# Shaping a minibinder against a mycobacterial polyketide cyclase

Our target is a polyketide cyclase from Mycobacteriaceae: MYPCDPVGLELIKTARFRSTNSVNLSITPGQLWQVLEDAEAWPQWSYVTRMTWTGSGPLRVGSTRAIETRSGGRVVDEIIAWHPQVHLAFRVNAVSVPTEGASVEEFRIEPTPRGCRLTWTLAHDPKKASLGVKLIARTVMSAKYRQYLAKLGKYTEQRFGVSI

Our starting design is a minibinder of 64 residues: MTEEERERHARYERFAKELADLLGPSVGFLKRFMSADEQDDVDLLEAGVIGAKAALERERRENN

In silico complex, binder last:
């Protein structure tokens, strides 16, 4: 495992690569929060194929999880924001494949008349990137994140019995 | 593994390598979100290679 730079939410504002995508969901913020804290749910909709919260006790800032990804890689990340039904963020602490720089993922939840809106942001800071590289990486990441957010929509509709 | 799966995986690795050759190894983080088993992901990497070539050509013209 290769360590990543310890960063906070400031990376969202400064990172060379950012991808922000949203989905409207027919479930409540409370129901979505149940999904986000449920280790068994993540493989049903996201790039995670397996995960475990690695500590004991209640989840909070500083809690860590171990993740396996679709590429077969392993990631250890840490909660850096924990505001139930509103705001969840992780930083990457270690990866099984060497990478440059730092990564943060952020989930923001807003109530809506029909349920809630989830906004998912990836911020990644490589050291040497041209404008063209930044644009290409952002485009590919946005396409994948939109695909995963669509899967989240389907998963939550099935889990909580809302209409298609 | 079927011949189709083998061919898809070979294309995936070729486009991923080509993208890293054009843009540097730091784009390797994209693989975290992708799978060689999904045709749409192979197509996304191919589109990325095409876009990277166009972006690098635009940069070359601006420096001449």
């Amino acid at each position: 495992m290769y360590p990543c730079d310890p960063v906070g939410l400031e990376l969202i504002k400064t990172a060379r690569f950012r991808s922000t995508n949203s989905v409207n969901l027919s479930i409540t913020p409370g129901q979505l929060w149940q999904v986000l804290e449920d280790a068994e749910a993540w493989p049903q909709w996201s790039y995670v194929t397996r995960m475990t919260w690695t500590g004991s006790g209640p989840l909070r800032v500083g809690s860590t999880r171990a993740i396996e990804t679709r590429s077969g890689g392993r990631v250890v990340d840490e909660i850096i924001a924990w505001h139930p039904q509103v705001h969840l963020a992780f930083r990457v602490n270690a990866v099984s494949v060497p990478t440059e720089g730092a990564s943060v993922e952020e989930f923001r939840i807003e109530p809506t008349p029909r349920g809630c809106r989830l906004t998912w942001t990836l911020a990644h800071d490589p050291k040497k990137a041209s404008l063209g590289v930044k644009l290409i990486a952002r485009t590919v990441m946005s396409a994948k994140y939109r695909q995963y957010l669509a899967k989240l929509g389907k998963y939550t509709e099935q889990r909580f019995g809302v209409s298609i | 593994m079927t011949e189709e799966e083998r061919e898809r995986h070979a294309r995936y690795e070729r486009f991923a390598k080509e993208l890293a050759d054009l843009l540097g190894p730091s784009v390797g983080f994209l693989k975290r979100f992708m799978s060689a088993d999904e045709q749409d992901d192979v197509d996304l990497l191919e589109a990325g290679v095409i876009g990277a070539k166009a972006a690098l050509e635009r940069e070359r013209r601006e420096n001449n």

Let's begin with the site. The target offers a largely hydrophobic helical surface, with I136, A137, V140, M141, Y145 and Y148 alongside the charged K144. Its strands contribute F17, T69, L122 and H124, and its loops add Y47, R70, S71, E100 and the stretch from P126 to V133. All the structures and binding outcomes we discuss come from computation, and none has been measured.

The starting binder places F29, L30, R32 and F33, from its second helix, against this site. L23 contributes from the first helix, and D41 and L44 from the third. Each candidate carries one or more substitutions in the best binder so far, which we call the template.

## S to D at position 35

Changing S to D at position 35 does essentially nothing to predicted binding. This loop residue rests against the target's R70 before and after. An aspartate beside an arginine might suggest a salt bridge, but none appears in the model. We keep the starting template.

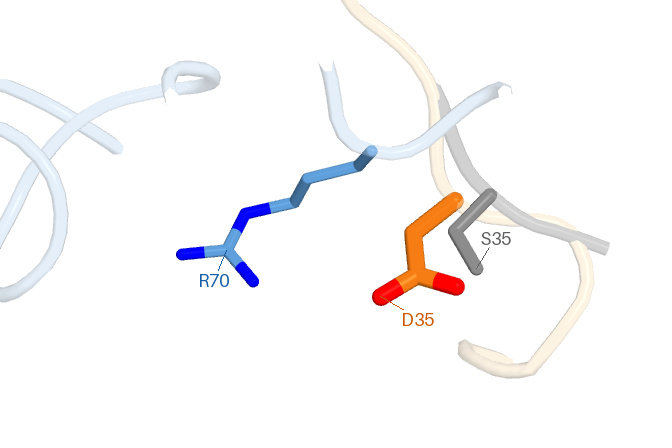
S to D at position 35 beside the target's R70, with the old side chain in gray, the new one in orange and the target in blue. Throughout, dashed lines are the polar contacts of just the one model drawn; the text follows the consensus of the predictions, so the two can differ.

## S to G at position 26 and F to Q at position 29

With S to G at position 26 and F to Q at position 29, modelled binding falls far short of the template's. In the template, S26 lies against the target's P126, and F29 against its H124 and M141. The candidate has no reliable placement on the target. Glycine may loosen the loop, and glutamine gives up an aromatic surface, but we cannot separate their effects.

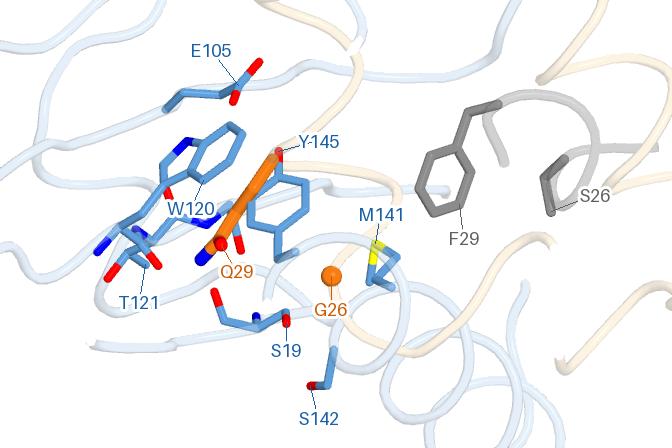
S to G at position 26 and F to Q at position 29, overlaid on the template's pose, with target residues including L122, M141 and Y145.

## A to D at position 55

With A to D at position 55 in place, the target is predicted to be engaged far worse than by the template. The alanine, in the third helix, only grazes the target's G132, and the model cannot place the variant with confidence. So slight a contact explains little, though a charge may be hard to accommodate there.

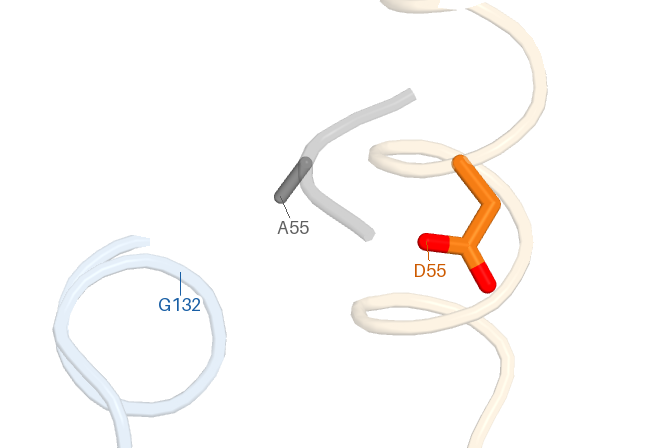
A to D at position 55, overlaid on the template's pose near the target's G132.

## K to N at position 31, M to D at position 34 and G to V at position 48

Together, K to N at position 31, M to D at position 34 and G to V at position 48 are expected to make a much looser binder. The template's K31 makes a backbone hydrogen bond to the target's S71, while its M34 and G48 meet the target's V140 and, faintly, I136. No dependable pose emerges for the candidate. Putting a charge beside a hydrophobic valine is one plausible cost, although any of the substitutions could be responsible.

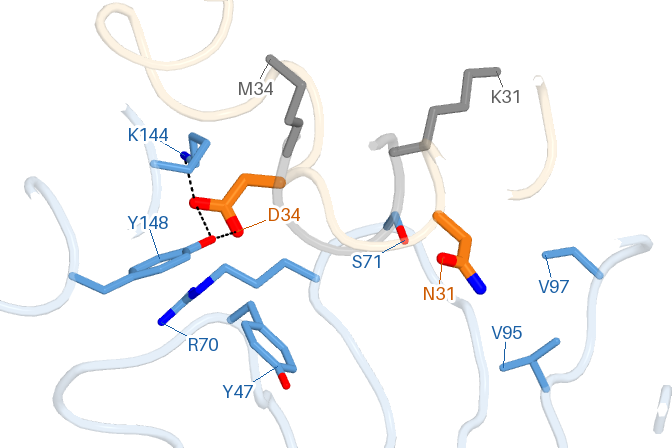
M to D at position 34 and K to N at position 31, with target residues including R70, S71 and K144.

## F to M at position 33 and L to K at position 56

The candidate with F to M at position 33 and L to K at position 56 is predicted to bind more avidly than the template. Like the phenylalanine, M33 contacts the target's Y47, K144 and Y145 and makes a backbone hydrogen bond to Y148. Its flexible side chain leaves L122 and picks up packing with M141 and Y148. The binder's K56 just reaches the target's V133, where leucine has no consistent partner.

Elsewhere, the binder's L23 gains the target's A137, and its P25 gains T99 and E100, while contacts from binder positions 31 and 34 drop away. We cannot credit either substitution alone. Both go into the new template.

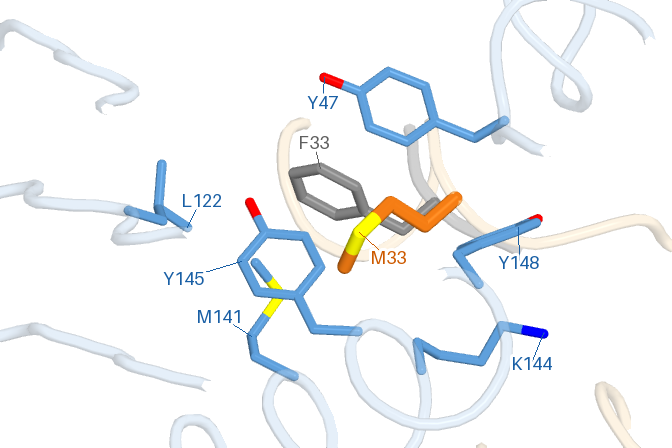
F to M at position 33 among the target's Y47, L122, M141, K144, Y145 and Y148.

## R to A at position 32

Changing R to A at position 32 sharply reduces predicted binding. The arginine lies against the target's Y47 and T69, whereas alanine reaches only T69. The binder's S26 also loses a hydrogen bond to the target's H124. Arginine offers a long packing surface as well as a charge, and that reach seems to matter here.

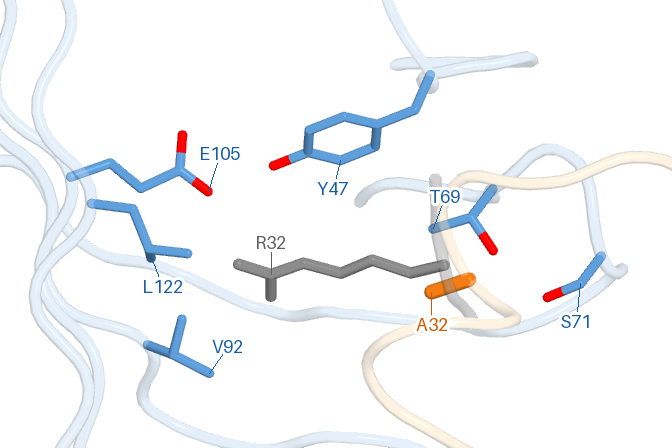
R to A at position 32, with target residues including Y47, T69 and S71.

## P to W at position 25

With P to W at position 25, computed binding far outperforms the template's. The proline sits in a loop against the target's T99 and E100. Tryptophan reaches a different and broader patch of the target, made of F17, H124, P126, A137 and M141. Its large ring system bridges strands, loop and helix, which probably accounts for much of the gain.

The neighbors adjust too. The target's E100 now contacts the binder's S26 and F29 and forms a salt bridge with R32. The binder's L30 and M33 give up the target's M141, and S26 loses its hydrogen bond to H124. This candidate becomes the template.

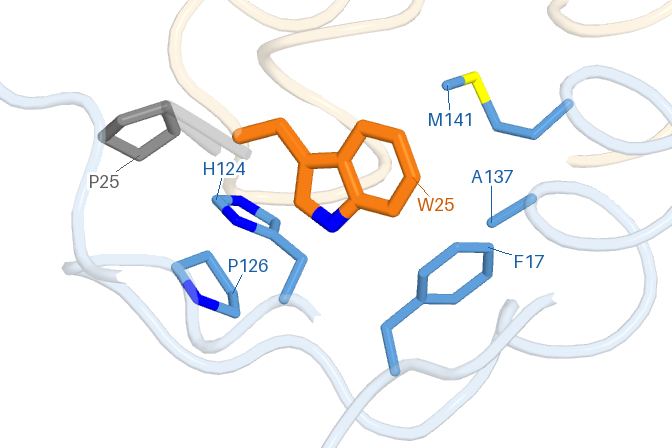
P to W at position 25, with the old binder overlaid on the new pose beside the target's F17, H124, P126, A137 and M141.

## F to M at position 29

With F to M at position 29, the modelled binder engages the target far less well. The template's F29 fits against the target's E100, L122 and H124, and the methionine variant finds no convincing pose. Since methionine is also hydrophobic, we can infer that the ring's size and rigid, flat shape matter.

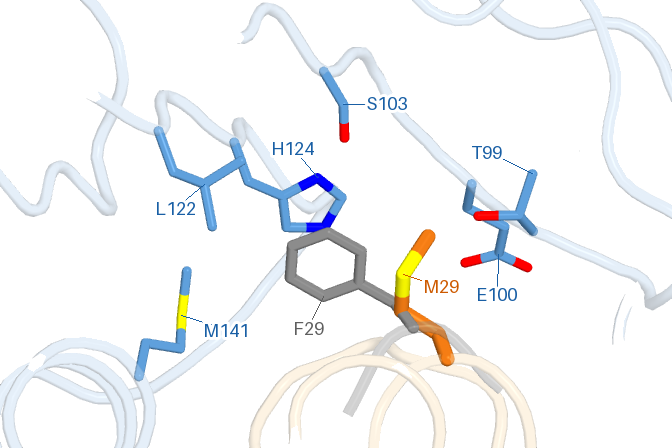
F to M at position 29, with target residues including E100, L122 and H124.

## S to T at position 26, F to N at position 29 and M to E at position 34

Combining S to T at position 26, F to N at position 29 and M to E at position 34 is predicted to loosen binding greatly. In the template, S26 and F29 share the target's E100, and M34 lies along its K144. The candidate's placement is too uncertain to read contacts from. Losing the ring at position 29 could be enough, so we learn little about the other substitutions.

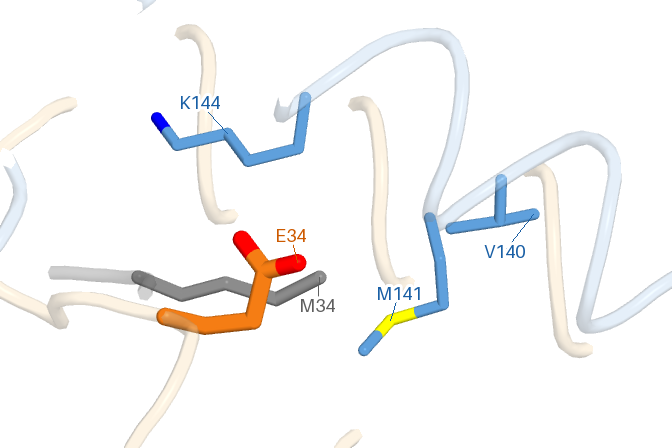
M to E at position 34 beside the target's V140, M141 and K144.

## L to E at position 19, S to A at position 26 and G to E at position 51

The candidate with L to E at position 19, S to A at position 26 and G to E at position 51 is expected to bind much less avidly. The original residues meet the target's V140, E100 and, marginally, I136, respectively. We get no trustworthy pose afterward. Bringing carboxylates toward a hydrophobic surface may be costly, and losing the serine's hydroxyl may contribute.

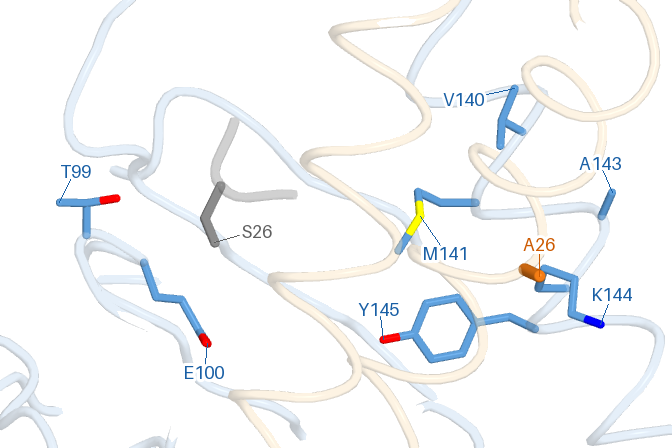
S to A at position 26, overlaid on the template's pose, with target residues including T99, E100 and M141.

## L to V at position 23, K to R at position 31 and D to I at position 41

Changing L to V at position 23, K to R at position 31 and D to I at position 41 greatly reduces computed binding. The template's L23 nestles against the target's V133 and A137, K31 brushes S71, and D41 forms a salt bridge with K144. The model leaves this candidate's pose unresolved. Valine's shorter reach and the loss of the charge pair are both reasonable suspects.

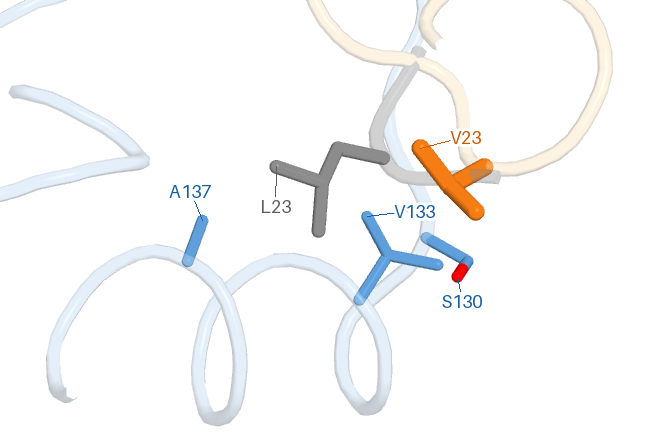
L to V at position 23 near the target's S130, V133 and A137.

## M to F at positions 33 and 34, and S to D at position 35

With M to F at position 33, M to F at position 34 and S to D at position 35, predicted binding surpasses the template's. The restored F33 contacts the target's Y47, M141 and Y145. It gives up methionine's packing with K144 and Y148 but keeps the backbone hydrogen bond. F34 covers the target's V140, M141 and K144, where methionine meets only K144. D35 sits more fully against the target's R70, although the binder's E38 loses its salt bridge to that arginine.

The wider hydrophobic coverage from F34 is an attractive explanation, but no candidate isolates it. We carry all three substitutions forward.

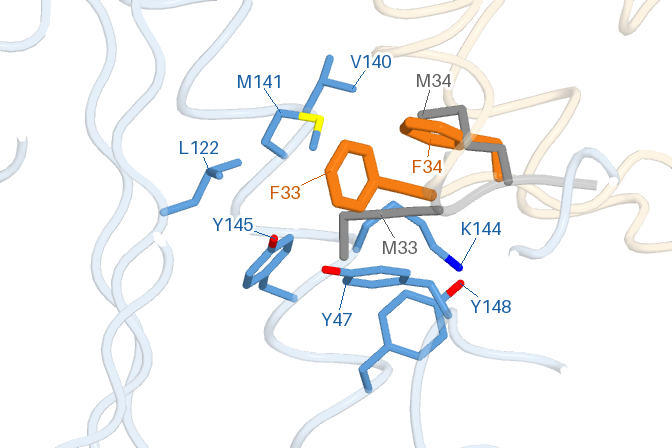
M to F at positions 33 and 34, with target residues including Y47, V140, M141, K144 and Y145.

## G to N at position 48

With G to N at position 48 in place, the target is predicted to be engaged worse than by the template. Glycine, in the third helix, only skims the target's I136 and V140, and asparagine presses against both. More contact need not help: a polar amide may pay for shedding water against side chains that offer no hydrogen bonds.

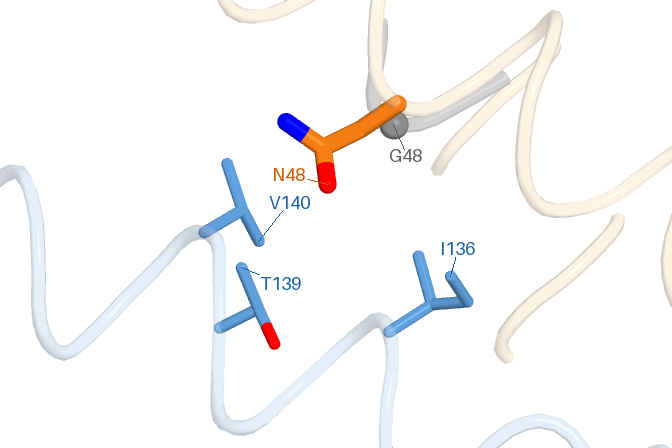
G to N at position 48 beside the target's I136, T139 and V140.

## L to S at position 23, G to Y at position 28 and G to S at position 48

In the model, L to S at position 23, G to Y at position 28 and G to S at position 48 make a far looser binder. S23 loses the target's A137 and scarcely reaches V133. Y28 and S48 settle against the target's V97 and V140, respectively, but the binder's K31, R32 and L44 all lose packing. Removing the leucine may be a major cost, though it is not tested alone.

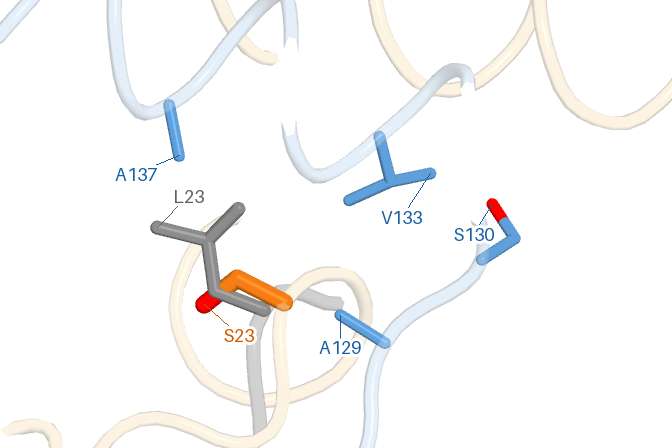
L to S at position 23 near the target's A129, S130, V133 and A137.

## G to M at position 51

The candidate with G to M at position 51 is expected to bind about as well as the template. Methionine turns a glancing contact with the target's I136 into real packing, with no evident benefit. We keep the glycine.

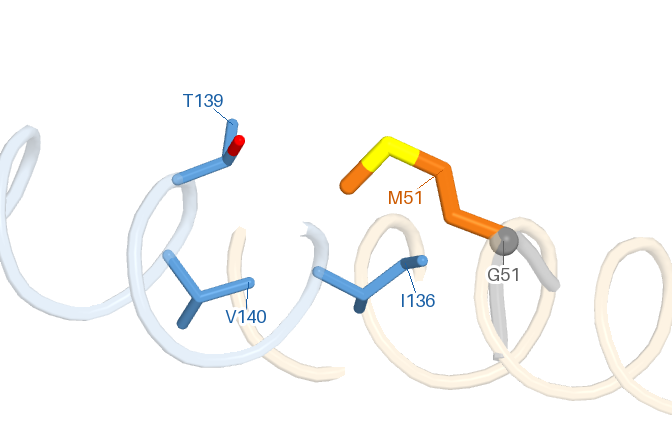
G to M at position 51 beside the target's I136, T139 and V140.

## G to L at position 51

Changing G to L at position 51 leaves predicted binding essentially unchanged. Leucine also rests on the target's I136. This position apparently has room for a hydrophobic side chain without needing one, and the template stands.

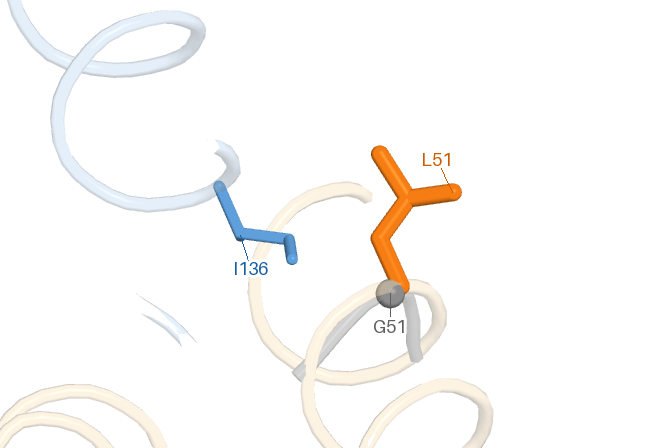
G to L at position 51 beside the target's I136.

## Y to S at position 12

With Y to S at position 12, modelled binding parallels the template's. The tyrosine, in the first helix, lightly brushes the target's S71, and serine has no lasting contact. The ring seems to contribute little to the interface, and the substitution is not carried forward.

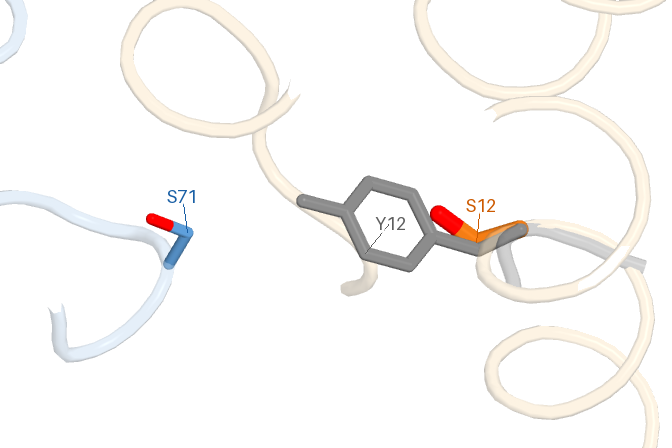
Y to S at position 12 near the target's S71.

## Y to F at position 12, Q to E at position 39 and A to V at position 55

With Y to F at position 12, Q to E at position 39 and A to V at position 55, the target is predicted to be engaged about as well as by the template. F12 loses the faint contact with the target's S71, and position 39 has no regular partner either way. V55 meets the target's V133 and I136, where alanine only grazes G132. That tolerance suggests the earlier trouble with aspartate reflects charge more than size, although the templates differ. We leave the template unchanged.

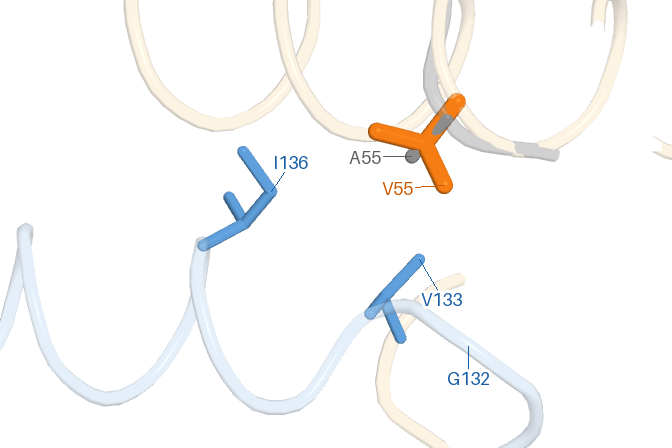
A to V at position 55 beside the target's G132, V133 and I136.

## What this target wants from a binder

The best design overall is this one: MTEEERERHARYERFAKELADLLGWSVGFLKRFFDADEQDDVDLLEAGVIGAKAAKERERRENN

It carries P to W at position 25, M to F at position 34, S to D at position 35 and L to K at position 56, with position 33 back at phenylalanine. It is predicted to bind far better than the starting design, and its interface is modelled with confidence. Here the binder's K56 hydrogen bonds to the target's S130 and lies against V133.

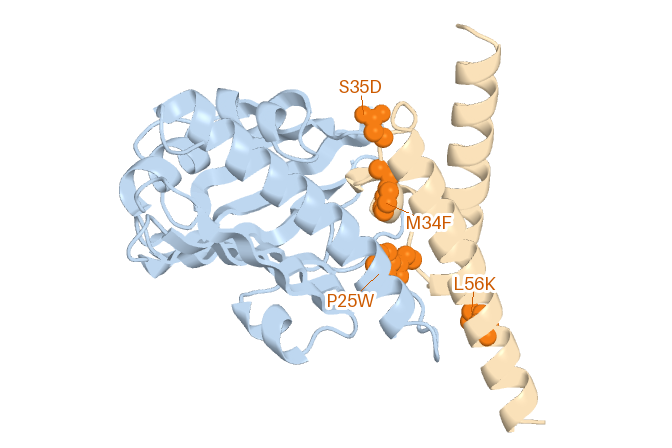
The whole final complex, with the target in pale blue, the binder in pale orange and side chains that differ from the start as orange spheres.

The predictions favor an aromatic center in and around the binder's second helix. The clearest evidence supports tryptophan at position 25, spanning the target's F17, H124 and M141, and phenylalanine at 29, against its L122 and H124. It also supports a long arginine at 32, reaching the target's Y47 and E100. Position 33 accommodates phenylalanine or methionine. From combined substitutions, and so less certainly, the predictions favor phenylalanine at 34, leucine at 23, and an aspartate at 41 to pair with the target's K144.

Binder positions 12 and 51 accept some variation without gain, and glycine fares best of the residues tried at 48. The predictions argue against shortening R32, removing the ring of F29, or bringing acidic or other polar side chains up to the target's nonpolar surface between G132 and V140.